Shaping a nanobody interface against AP complex subunit sigma

The target is AP complex subunit sigma from Atherinomorphae, possibly one domain of it: MIKFVLMVNQQGQTRLSRYYESVELSRRAALEADAVRCCLSRKKDQCSFVEFKDFKLVYRQYAALIIVVGVSDGENELSIYELIHNFYSGSFR

The starting binder is a 114-residue nanobody: QVQLVESGGGLVQVGGSLRLSCVVSGSIDFFLAMGWYRQAPGKRREMVADIFGGGGPIYAGSVKGRFTISRDNAKKTSYLQMNNVKPEDTGVYYCRLDSDDSYWGQGTQVTVSS

Predicted starting complex, target first:
């Protein structure tokens, strides 16, 4: 199950966020900051699947931005990895 | 600048069908997500359906199996097909685009009558 989708620039600033499960507004900023810090601290050759609290992060880095997806147990991380690429490539006209 | 215009709202009988459309105008070429939200009187605006570039639709539990979202990037348009509508589907339906920013339409009224 997808919990949220983030679009983040190279400076770690969240440009867009969408939540598909209830997350209190007061907790979103900390969650986003922790998720972004986790993803940006990794090298490009490291696996893009990260255990994160009680869920997982799957992310892909592109030239101008990083797309981060938070997922619950039971999701196939490789399938989410492919889905992120489809989001990015299919977002252009 | 960037405008979202909803259409297709109106009266529909319980169990009936209705199709909403949202056309995006302006200089935008990046469509990360397009979605539909609704608001009934006295309630907060809630997500109904979302669709990302390359597919991947996500639905609110209350509409899953009855509503279908789709998009056409070439026409800068998203669609919400509403089937088997219920009285609780009554409300103002808002189109949303996530791109460089989040954009909202002005809304279209859907009224489900028995």

The site comprises target strand residues V5, M7, R15, L16 and R18, helical residues L83, N86, F87, G90 and S91, and loop residues I2 and Y20. Numbering is sequential along each chain and follows no antibody scheme. Initially, the nanobody's CDR1 lies against the target's C-terminal residues, CDR2 reaches from Y20 to F87, and CDR3 meets L16 and R18. All structures and effects described here come from computational prediction and assessment of the interface, not from measurement.

The first candidate, A33F+G54V, is predicted to bind worse than the starting design. Binder A33 only grazes target R18, as G54 does target N86 and G90. Larger side chains may crowd these spots, but the variant cannot be placed reliably, and neither replacement can be singled out.

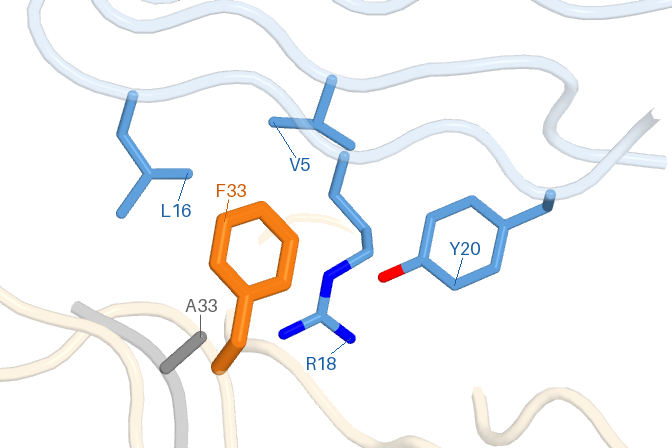
A33F is shown near target L16, R18 and Y20, with the old side chain gray, the new one orange and target residues blue. Each close-up shows one of several predicted models, with close polar atoms joined by dashes; the text follows the consensus of the predictions, so the two can differ.

F52G+G55R, also made from the start, has a negative predicted effect. Binder F52 rests against target V5, Y20 and F87, while G55 just reaches F87. The new arrangement is uncertain, though removing a ring from this hydrophobic patch is a plausible cost.

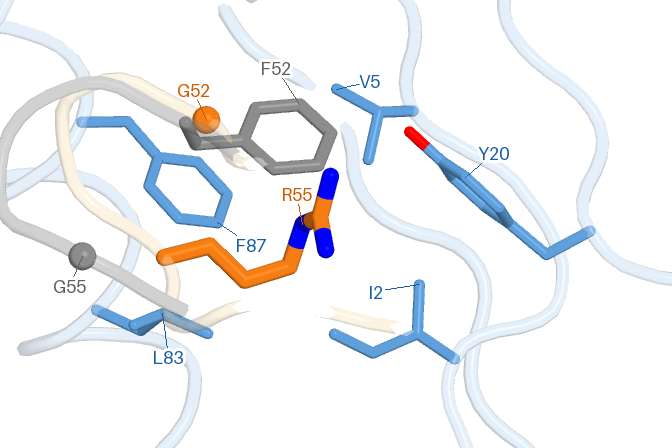
F52G+G55R is laid onto the earlier pose near target V5, Y20 and F87.

F30S is predicted to bind better and becomes the running best. In CDR1, the phenylalanine lies against target Y88, S91 and F92; serine keeps the F92 contact and hydrogen bonds to target R15. Binder L32 gains target R15 and F92, and F52 exchanges target Y20 for L16, while binder D29 loses its backbone hydrogen bond and salt bridge with target R93. The small polar residue may let the loop settle differently.

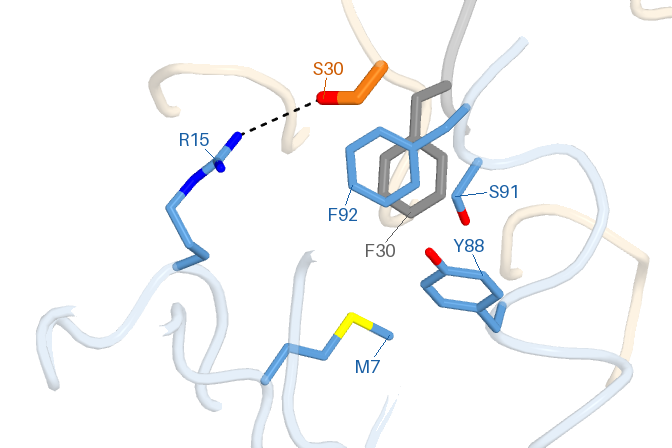
F30S is shown with target R15, Y88, S91 and F92.

Adding F52L+R96D has a positive predicted effect, and both replacements are carried forward. In CDR2, L52 retains target V5 and F87 and trades M7 and L16 for L83. In CDR3, an arginine close to the like charge of target R18 gives way to an aspartate that forms a salt bridge with it. Binder L32 gains target F87 and A33 settles against R18, although S30 loses its contacts and F31 its backbone-to-backbone bond with target S91. Charge complementarity is an attractive explanation, but this pair does not isolate it.

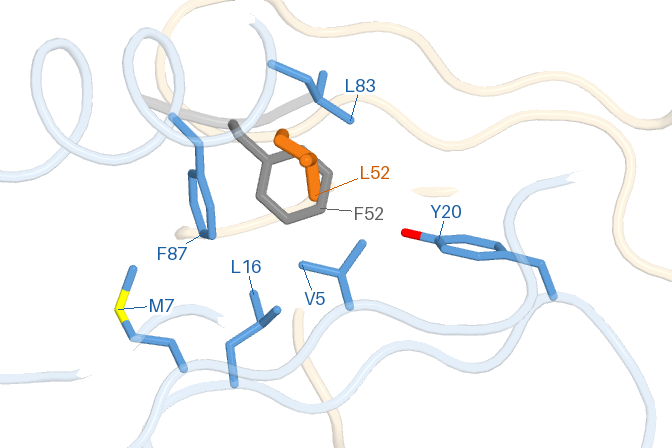
F52L is shown among target V5, M7, L16, L83 and F87.

D50T+G54P is predicted to bind far worse than the running best. Binder D50 forms a salt bridge with target R18 and both touches and hydrogen bonds to Y20. Threonine lacks the charge, and proline may distort CDR2 beside the target helix, but no dependable structure distinguishes these possibilities.

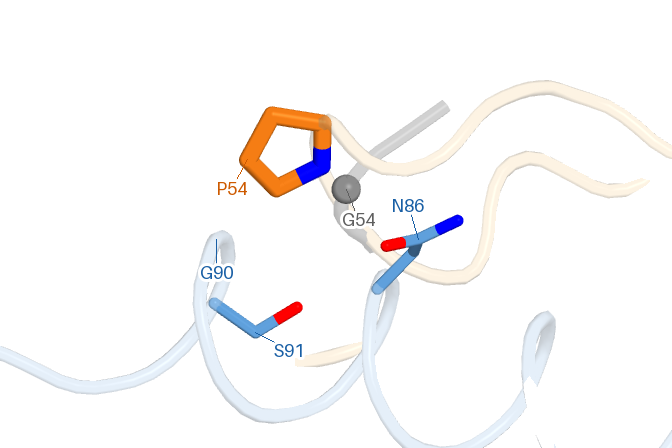
G54P is shown beside target N86, G90 and S91.

S99N+D101Q leaves predicted binding about the same and is not kept. Neither CDR3 position makes a consistent target contact before or after, which fits the neutral result.

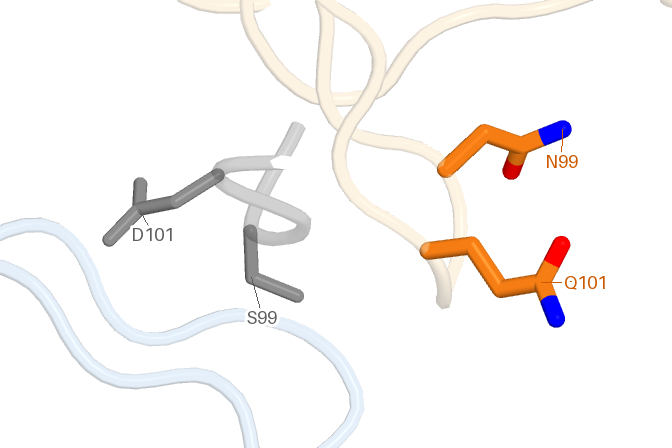
S99N+D101Q is shown with the old binder laid onto the new pose and no target residue near enough to draw.

For L32F+G53F, the predicted effect is strongly negative. Binder F32 keeps the leucine's contacts with target M7, L16 and F87 and adds F92. F53 presses on target G90, where glycine only skims the helix at N86, F87, G90 and S91. These contacts do not explain the loss, although the rings may be too bulky here.

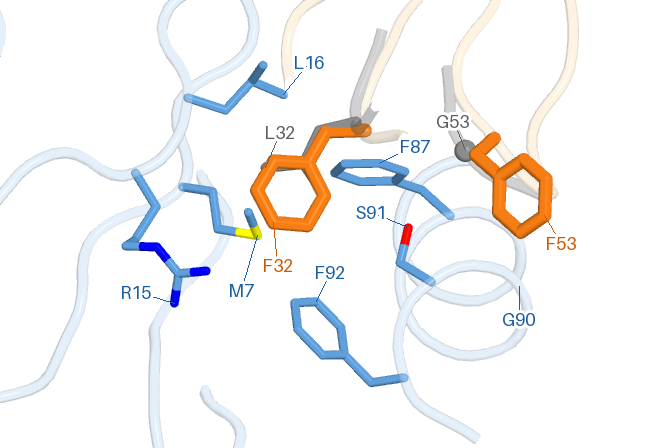
L32F+G53F is shown with target M7, L16, F87, G90 and F92.

D50M+L52Y is also predicted to bind far worse. Methionine removes the carboxylate that engages target R18 and Y20, while tyrosine brings a hydroxyl toward the nonpolar V5, L83 and F87. Either could be responsible, and the variant's position on the target remains unresolved.

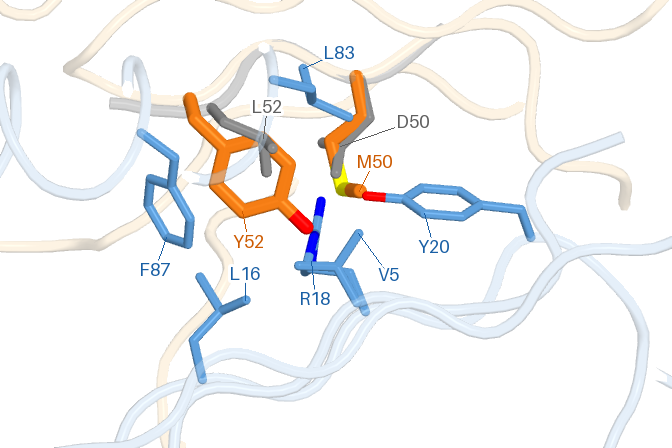
D50M+L52Y is laid onto the earlier pose near target V5, R18, Y20, L83 and F87.

The candidate I58V+D101T is predicted to bind worse. In CDR2, valine still meets target I2 and Y20, as isoleucine does, and position 101 still has no lasting contact. However, binder L32 loses target F87 and L52 loses target L83, suggesting looser packing along the helix.

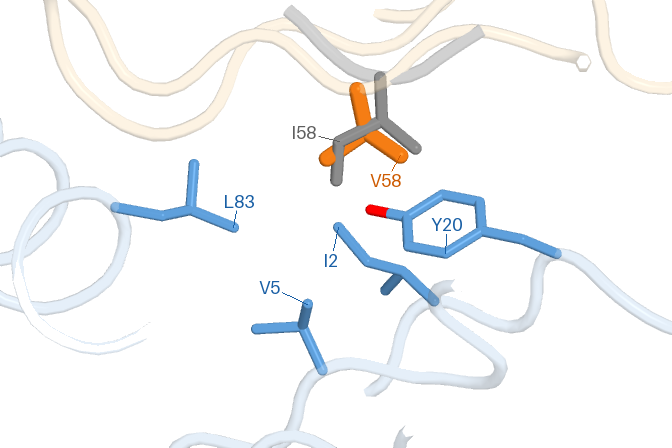
I58V is shown with target I2, V5, Y20 and L83.

I58A alone has a large negative predicted effect. Alanine removes most of the side chain that covers target I2 and Y20, and no reliable placement emerges. Hydrophobic bulk at this position therefore appears important.

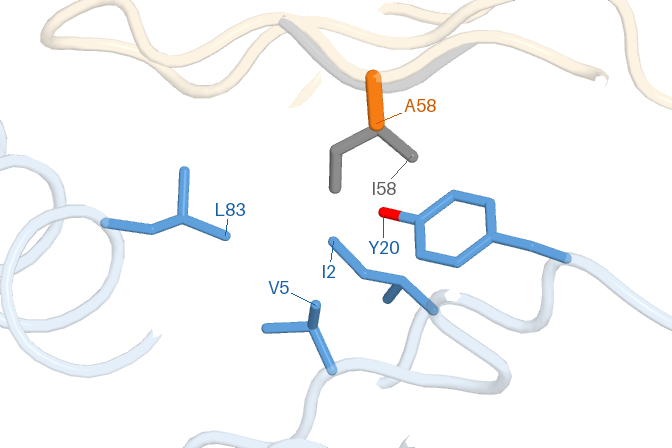
I58A is laid onto the earlier pose beside target I2 and Y20.

With G35D+G54Q, the nanobody is predicted to bind far worse. Binder G35 makes only glancing contact with target R18, and G54 with N86 and G90. The new contacts are unknown, but an acid near R18 evidently does not guarantee a gain; either glycine may provide needed space or flexibility.

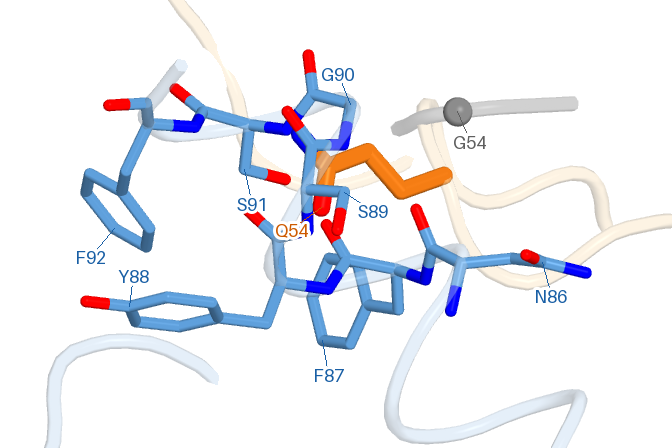
G54Q is laid onto the earlier pose beside target residues N86 through F92.

M34N has a negative predicted effect. This CDR1 position only brushes target R18 with either side chain, yet binder L32 again loses target F87 and L52 loses target L83. Methionine may support the loops from within the nanobody, a role a short polar residue would fill poorly.

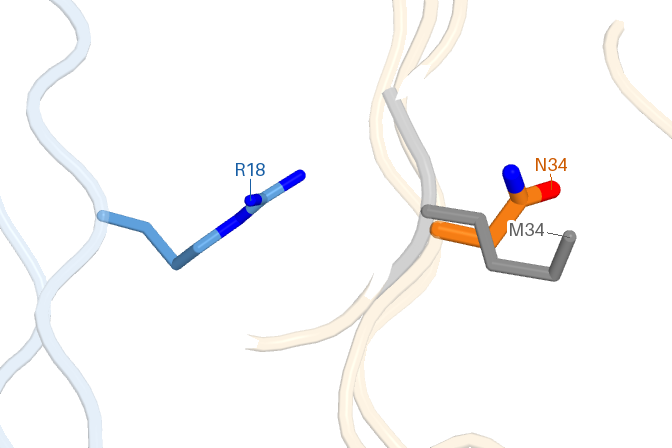
M34N is shown near target R18.

G53N+D98L is predicted to bind far worse. Binder G53 skims the target helix, and D98 lightly touches target L16 and R18. Crowding at the helix or loss of negative charge near R18 could contribute, though the modelled complex is too uncertain to tell.

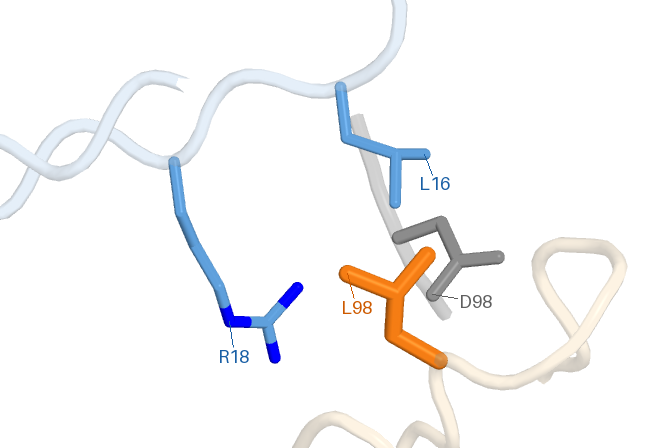
D98L is shown with target L16 and R18.

A33I+D96R produces essentially no change in predicted binding and is set aside. Binder I33 extends alanine's contact with target R18 to L16 and F87, while R96 turns the salt bridge with R18 back into a meeting of like charges. Added packing may offset poorer electrostatics.

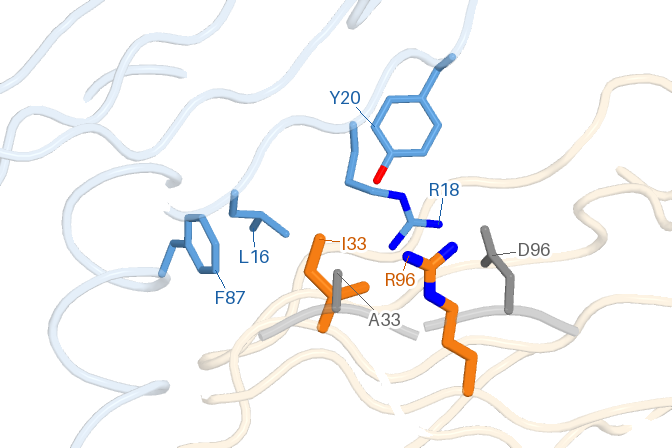
A33I+D96R is shown with target L16, R18, Y20 and F87.

The predicted effect of I58T is strongly negative. Threonine puts a shorter, polar side chain where isoleucine meets target I2 and Y20, and the binder has no well-defined position. Since the candidate with similarly sized valine suffers less, nonpolar character probably matters alongside size.

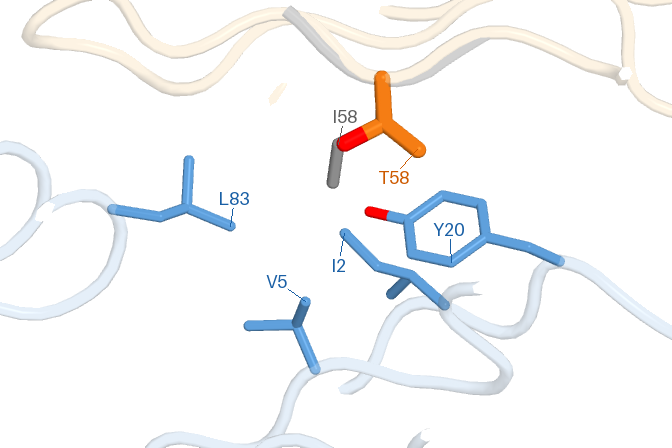
I58T is laid onto the earlier pose beside target I2 and Y20.

G53S+P57I is predicted to bind better, and both replacements are kept. Binder S53 hydrogen bonds to target S91, where glycine makes only faint contact. Binder L32 also gains S91, while L52 loses target L83. Position 57 has no persistent contact as either residue. The hydrogen bond is a plausible cause, but removing proline may also reshape CDR2.

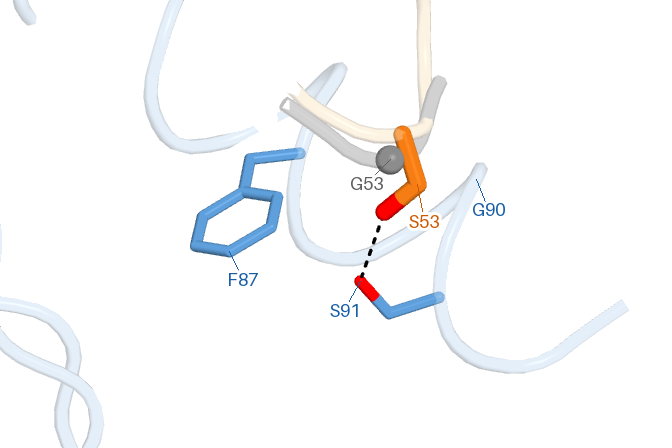
G53S is shown with target F87, G90 and S91.

The best design overall carries F30S+F52L+G53S+P57I+R96D: QVQLVESGGGLVQVGGSLRLSCVVSGSIDSFLAMGWYRQAPGKRREMVADILSGGGIIYAGSVKGRFTISRDNAKKTSYLQMNNVKPEDTGVYYCDLDSDDSYWGQGTQVTVSS

It is predicted to bind far better than the start, with moderate confidence in the modelled interface.

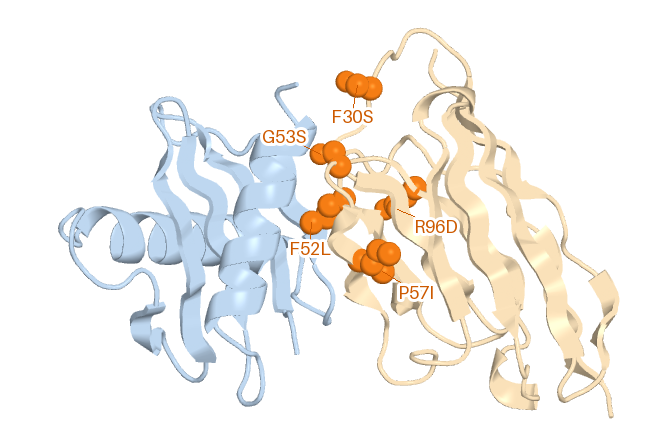
The whole final complex shows the target in pale blue, the binder in pale orange and side chains differing from the start as orange spheres.

Against this target, the predictions favor hydrophobic packing combined with acidic residues around target R18. Binder L32 covers target L16, F87 and S91, L52 covers V5 and F87, and I58 covers I2 and Y20, with binder M47 also against Y20. Position 58 gives the clearest evidence for a sizeable nonpolar side chain. Binder D50 and D96 form salt bridges with target R18, and D50 also hydrogen bonds to Y20, while A33 rests against R18 and D98 against L16. Serine is favored at binder position 30, although it ends without a stable contact, and appears to suit position 53 beside target S91.

The predictions disfavor shrinking binder I58, making it polar, or replacing M34 with asparagine. Candidates that remove D50, replace G54 or put residues larger than serine at position 53 are also predicted to bind worse, although these cautions rest on paired replacements.